User: The target is the chemotaxis protein CheW from Betaproteobacteria.

Target sequence: MSANPHDAFGFGDEAHAEQAKREFLTCRLGDELYGIDILRVQEIRGVEQVTRVPGVAPFVRGVINLRGAIVPIVDLGLMFGFPEPLVLADASAVVLNGGRRLVGLVVNAVSDVVALTDEQIAPAPDFGNAAVGAALAGIGRHEDQTLLLLDVEHLLARIREGRERT

Starting minibinder: RLPLVSKASAYAILSLYARNAGKYESVRIIVSPDPDDPDGRRRRVRVHFKDKNGREFERSFVYDRNQ

The predicted pose of the binder on its target:
């Protein structure tokens, strides 16, 4: 390497790793912890009164009426290839801001809000066609735990496609 | 004026709300840039609880991401 790249910038002390923190809601799905960008989270709630929608991908469990908005309820386990649907009575929905639309992701439970620096985030390995790998923005390390950081935009795109498969 | 809390306190508070969300019908958590902070370093947090009897209340605070 030539001269110190930091000095070549000459500016933007905010580019230091300690200032590049990302905040995540952690949630459990199966035996793993996942992270969701806290700025995309709108609401955590139980999953009740889901209206089934025929002709969509199996991971779309249906819709709910959330204060007048129709919100699709997506079984994240089925999306990731779990053999059985999550038991909705035992699960939580994390309602995400998808831009102009809300989407509810069903997970087993939610737990913490944590922050990760860039040094605590590594690129997700290339899993080829694995449904989980394609949906990850990275791998986070927080204390002694590994967090599978969700790529919310990828999930939203896949959900949109799943609603159009009729 | 909303209370300004430390970053560590904000994460602990939000974790407590998330872990206890099942005790409520819903917990709305809205984290946004603080409009009163021109530097973009502060987050405004609004948490709206609805209990299982339909009663509602809100907690709000601000934290600095670099604190």
């Amino acid at each position: 390497m030539s001269a110190n790249p930091h000095d070549a910038f000459g500016f933007g002390d905010e580019a230091h790793a300690e200032q590049a923190k990302r905040e995540f809601l952690t949630c459990r799905l199966g035996d793993e912890l996942y992270g969701i960008d806290i700025l995309r989270v709108q609401e955590i709630r139980g999953v009740e009164q889901v209206t089934r929608v025929p002709g969509v991908a199996p991971f779309v469990r249906g819709v709910i009426n959330l204060r007048g908005a129709i919100v699709p309820i997506v079984d994240l386990g089925l999306m990731f290839g779990f053999p059985e649907p999550l038991v909705l009575a035992d699960a939580s929905a994390v309602v995400l801001n998808g831009g102009r639309r809300l989407v509810g992701l069903v997970v087993n439970a939610v737990s913490d809000v944590v922050a990760l620096t860039d040094e605590q985030i590594a690129p997700a390995p290339d899993f080829g066609n694995a449904a989980v790998g394609a949906a990850l923005a990275g791998i986070g390390r927080h204390e002694d735990q590994t967090l599978l950081l969700l790529d919310v935009e990828h999930l939203l795109a896949r959900i949109r496609e799943g609603r159009e498969r009729t | 004026r909303l209370p300004l809390v430390s970053k560590a306190s904000a994460y602990a508070i939000l974790s407590l709300y998330a872990r206890n969300a099942g005790k409520y019908e819903s917990v709305r958590i809205i984290v946004s840039p603080d409009p009163d902070d021109p530097d973009g370093r502060r987050r405004r947090v609004r948490v709206h609880f609805k209990d299982k009897n339909g009663r509602e209340f809100e907690r709000s605070f601000v934290y600095d991401r670099n604190q």

Model: All structures and outcomes here are model predictions, untested by experiment.

User: What does L14→V/A18→Y/R65→H do to the binder?

Model: Predicted affinity decreases sharply, and no reliable pose emerges. In the starting design, helix residue L14 rests on target V113, A18 skims target L25, I44, V110 and S111, and loop residue R65 hydrogen-bonds to the target's K21 backbone. Tyrosine may be too bulky for alanine's space, though any of these mutations could be responsible.

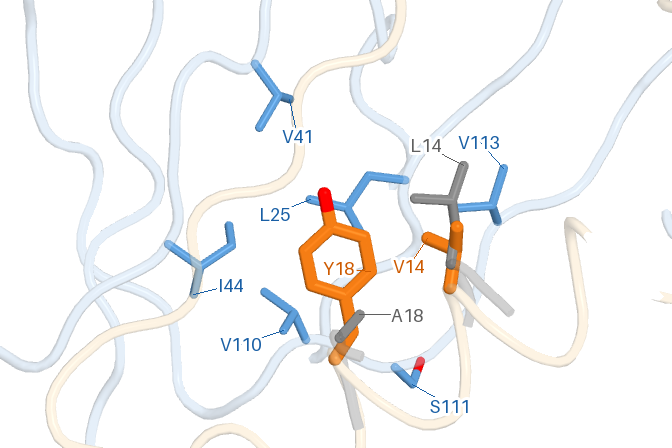
A18→Y and L14→V near target L25, I44, V110 and V113, with old side chains gray, new ones orange and target residues blue. Dashes in these pictures mark polar contacts in a single prediction; the description keeps to bonds found in a majority of the models.

User: How about E25→D/I29→L/N66→W?

Model: This mutant ranks better and becomes the baseline. On the binder's first strand, L29 keeps the backbone hydrogen bond to target Q42 and adds contact with target I38, while position 25 stays peripheral. In the tail, N66 only grazes target Q19, whereas W66 lies against target H16 and A20. The extra buried surface plausibly helps, but the contributions cannot be separated.

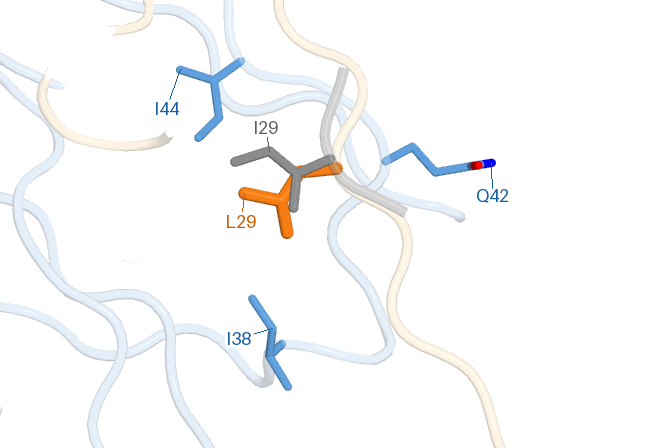
I29→L beside target I38, Q42 and I44.

User: And Y11→R/W66→N?

Model: Computed binding goes down steeply, with no dependable placement. The baseline's helix residue Y11 hydrogen-bonds to target E23 and touches target A115. Arginine could pair with glutamate, but may suit the nonpolar surface nearby poorly. The tail also gives up its tryptophan.

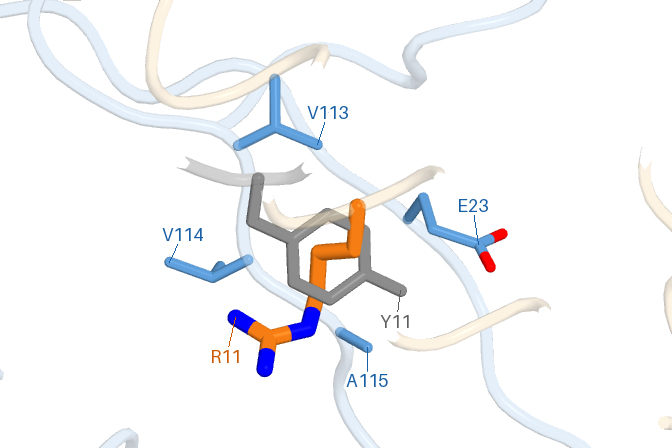
Y11→R near target E23, V113, V114 and A115.

User: What happens with R41→K/Y63→E?

Model: It is predicted to be strongly deleterious, leaving the pose uncertain. Binder loop residue R41 has no lasting target contact, but Y63, on the third strand, leans on target E23 and hydrogen-bonds to it. Glutamate there would put like charges together, making it the likelier culprit.

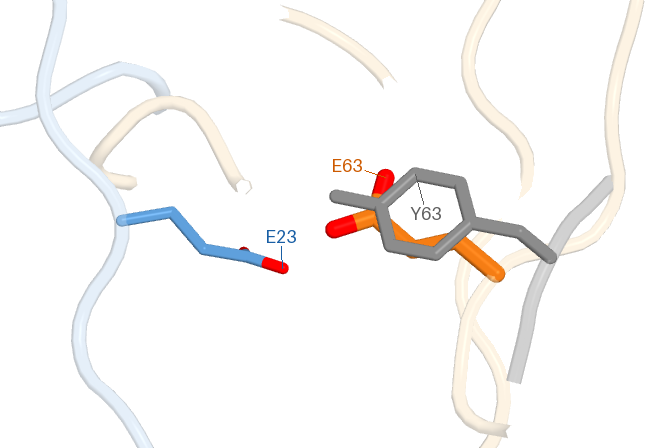
Y63→E by target E23, with the mutant overlaid on the baseline pose.

User: What about Y11→R/W66→A?

Model: This ranks far worse, again without a trustworthy pose. Both Y11→R mutants also remove W66, so neither isolates the cause. Still, the starting design docks without that tryptophan, which points toward the arginine.

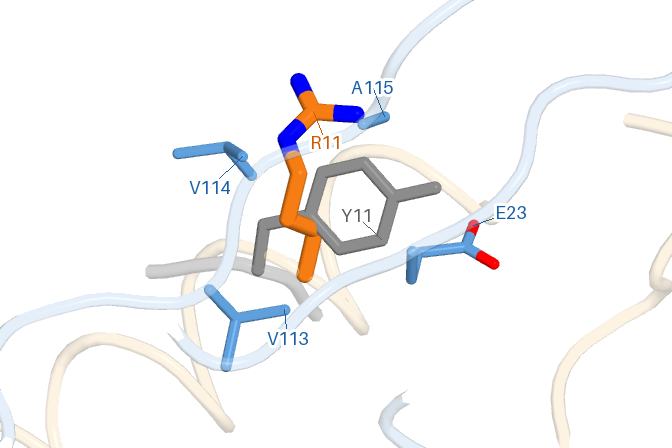
Y11→R alongside target E23 and V113 to A115.

User: How does Y11→D/A21→R fare?

Model: Predicted affinity decreases greatly, and the binder cannot be placed with confidence. Aspartate would replace tyrosine's hydrogen bond with a negative charge near target E23. The helix's small A21 sits against target I44, where arginine may not fit.

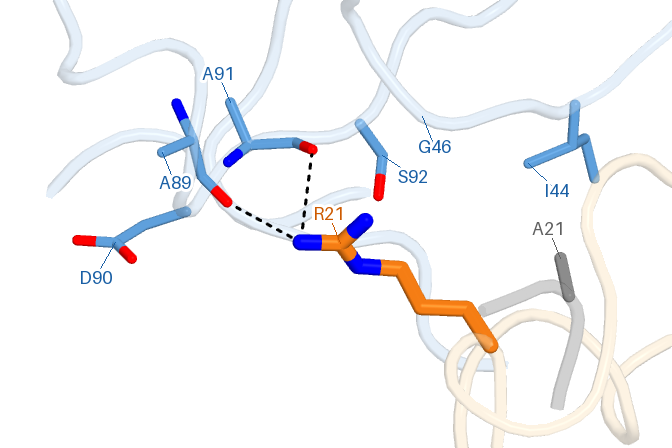
A21→R near target I44, G46 and D90.

User: And R19→Y/V27→L/R65→Y?

Model: Computed binding goes down heavily, with no clear docking arrangement. The baseline's helix residue R19 contacts target S111 and forms a salt bridge with target D112, which tyrosine cannot reproduce. Binder V27 pairs with target I44 through its backbone, and R65 bonds to the target's K21 backbone. Larger or stiffer side chains might disturb either.

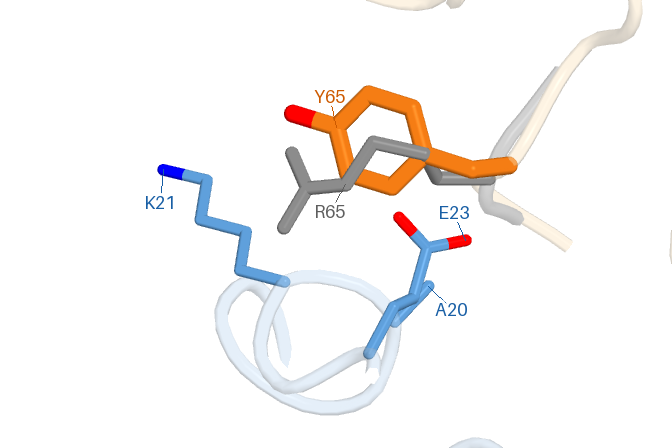
R65→Y beside target A20, K21 and E23.

User: What does L29→I/W66→D do?

Model: It ranks worse. Binder I29 retains the backbone bond to target Q42 but loses contact with target I38, and D66 makes no stable replacement for tryptophan's contacts. Binder D25 also ends up near the like-charged target E48. Undoing the earlier packing gains probably matters.

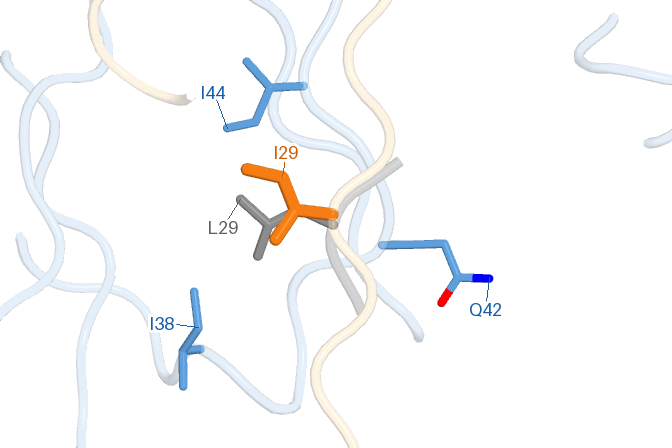
L29→I among target I38, Q42 and I44.

User: How about L14→I/R19→L?

Model: The pair is predicted to be highly deleterious, and no convincing pose remains. Leucine at 19 cannot form the salt bridge to target D112. Isoleucine keeps 14 hydrophobic, but its branching near the backbone may suit the helix and target V113 less well.

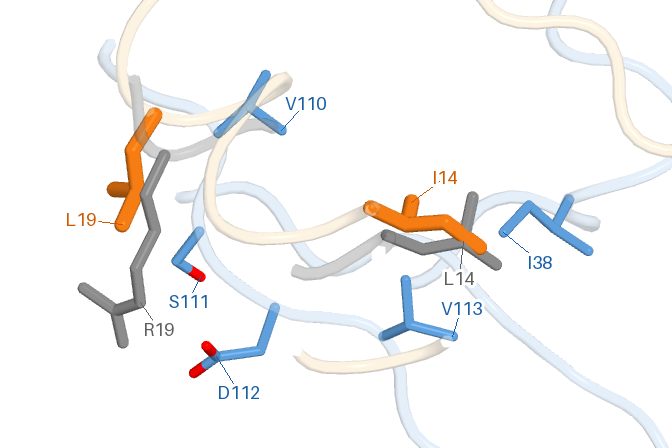
R19→L and L14→I near target S111, D112 and V113.

User: And K7→Q/S15→L/R28→E?

Model: Predicted affinity decreases markedly, with the pose unresolved. The mutations remove positive charges near target K21 and R67, which looks helpful. However, leucine loses the hydroxyl of helix residue S15, which nestles against target D112 and bonds to the target's V113 backbone. Binder E28 could also repel target E43.

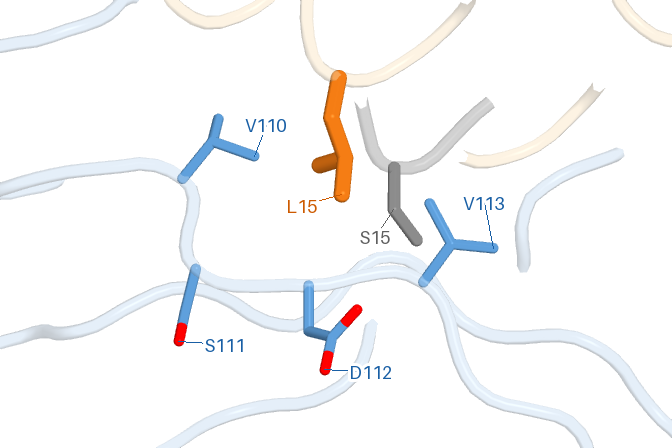
S15→L against target S111, D112 and V113.

User: What happens with S26→N/W66→S?

Model: This mutant ranks much worse. Binder S26 only brushes target E43, I44 and R45, and N26 holds no consistent contact. S66 loses tryptophan's contacts with target H16 and A20, possibly the greater cost. A new hydrogen bond from binder R19 to the target's S111 backbone does not compensate.

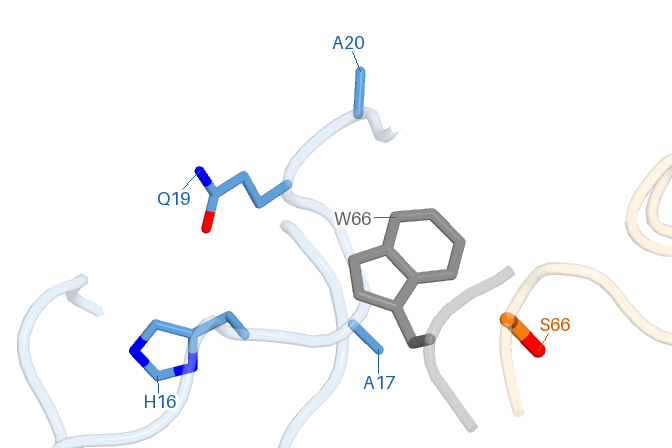
W66→S near target H16, Q19 and A20.

User: How does R28→S/R65→N fare?

Model: Computed binding goes down substantially. Binder N65 preserves the bond to the target's K21 backbone. On the first strand, S28 gains a bond to the target's Q42 backbone but loses arginine's packing against target E43 and R67. That packing may outweigh the repulsion from R67, although the contacts leave the size of the drop unexplained.

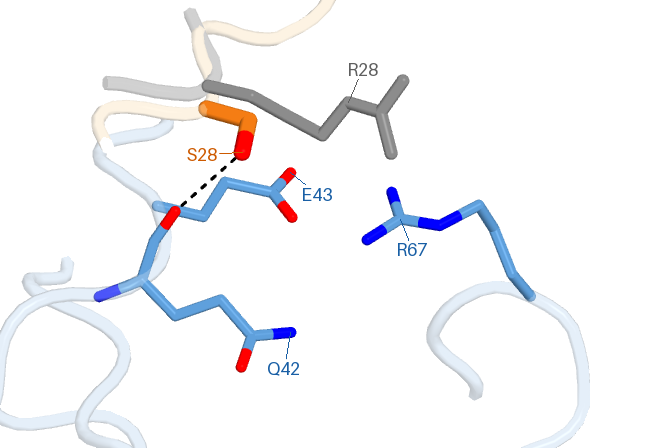
R28→S beside target Q42, E43 and R67.

User: What about R43→K/Y63→H?

Model: It ranks far worse, and the pose moves. In the baseline, R43 on the binder's second strand touches target L39 and forms a salt bridge with target E23, which Y63 also engages. Neither replacement keeps a stable contact. Binder S15 and A18 find new contacts with target D112, and W66 with target L39, but these apparently cannot replace the hold on E23.

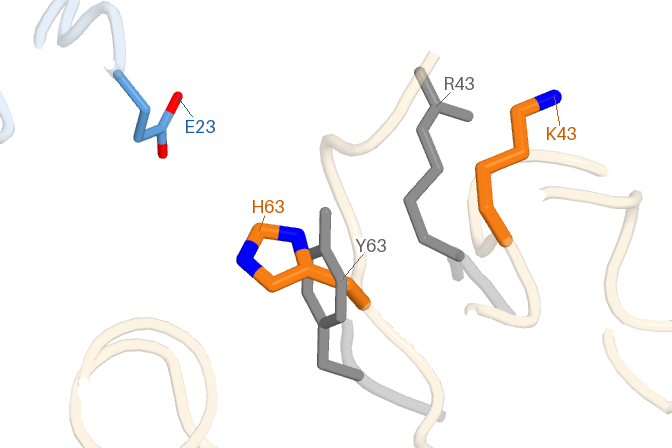
R43→K and Y63→H around target E23, with the old binder overlaid on the new pose.

User: And K7→L/Y11→L?

Model: Predicted affinity increases, making this the baseline. Binder K7 puts a positive charge near target K21, whereas L7 packs against that residue. L11 gives up the hydrogen bond to target E23 and covers target V113, V114 and A115. This patch seems to favor nonpolar contact, consistent with the poor ranking of the R11 and D11 mutants, though the leucines share the credit.

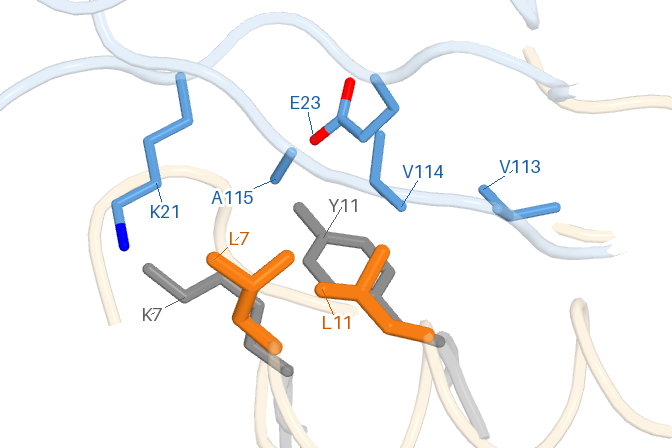
Y11→L and K7→L near target K21, E23 and V113 to A115.

User: What does L7→K/L11→Y/W66→N do?

Model: It is predicted to be deleterious. Binder Y11 regains its bond to target E23 but loses target V114, and K7 again faces target K21. W66, which in this baseline lies along target E18, Q19 and A20, gives way to a lightly touching asparagine. The result fits a preference for hydrophobic coverage.

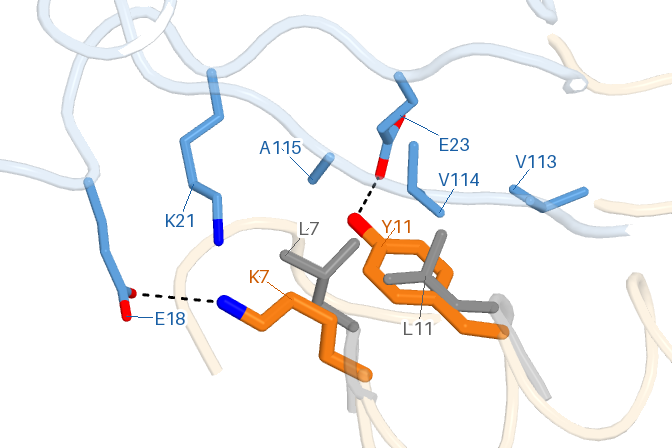
L11→Y and L7→K by target K21, E23 and V113 to A115.

User: How about R19→Y/R41→K?

Model: Computed binding goes down sharply, leaving no credible pose. Tyrosine removes the salt bridge to target D112. Binder R41 now pairs with target E18, and lysine may not reproduce that geometry. Every mutant lacking R19 loses its pose, which suggests it matters, although each carries other mutations.

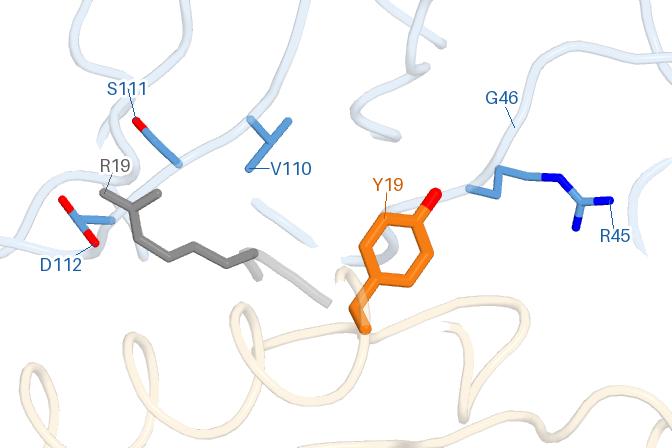
R19→Y near target S111 and D112, with the mutant overlaid on the baseline pose.

User: And S26→W/Q67→N?

Model: This ranks better and is carried forward. In this baseline, binder S26 hydrogen-bonds to target E43. W26 instead spreads across target E43 and R45, whose long side chains can support an aromatic ring. The binder's terminal residue goes from faint contact to none that persists, and L29 loses contact with target I38. Tryptophan is the likelier source of the gain, but it is not isolated.

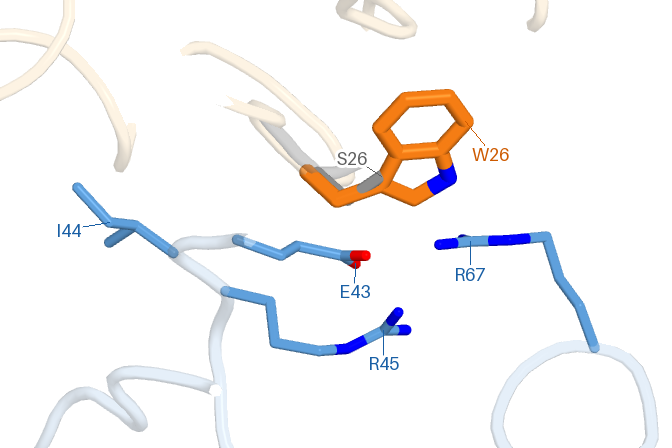
S26→W beside target E43, I44 and R45.

User: Which design is best overall?

Model: That latest baseline, which carries K7→L/Y11→L/E25→D/S26→W/I29→L/N66→W/Q67→N. It ranks far better than the start and has a confidently predicted interface.

Its sequence: RLPLVSLASALAILSLYARNAGKYDWVRLIVSPDPDDPDGRRRRVRVHFKDKNGREFERSFVYDRWN

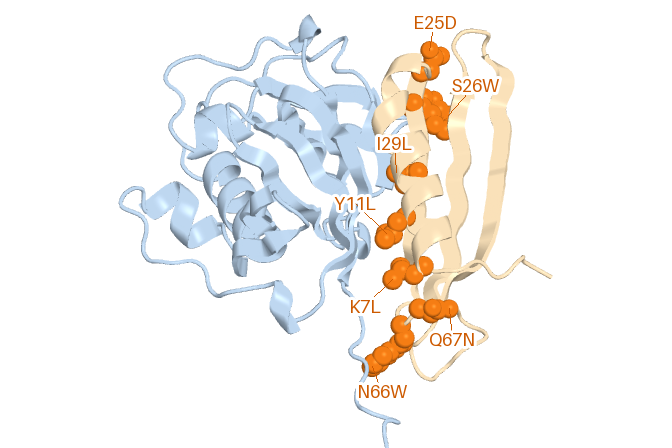
The final complex, with the target pale blue, the binder pale orange and the mutated side chains as orange spheres.

User: What does this target want from a binder?

Model: The predictions favor a helix along target S111 to A115 and a strand whose backbone, at binder 27 and 29, pairs with target I44 and Q42. On the helix, they favor leucine at 7 against target K21, leucines at 11 and 14 over the patch around target V113, small residues at 18 and 21, serine at 15 for the target's V113 backbone, and arginine at 19 for target D112.

Elsewhere, they favor tryptophan at 26 over target E43 and R45, arginine at 28 beside target E43, and V31 and R43 against target L39. Binder Y63 holds target E23, while W66 covers the target's E18 to A20 loop.

The predictions argue against charged residues at 11, an acid facing target E23, bulk at the helix's small positions, and giving up R19 or W66. Because every mutant combines mutations, these preferences for individual positions remain inferences.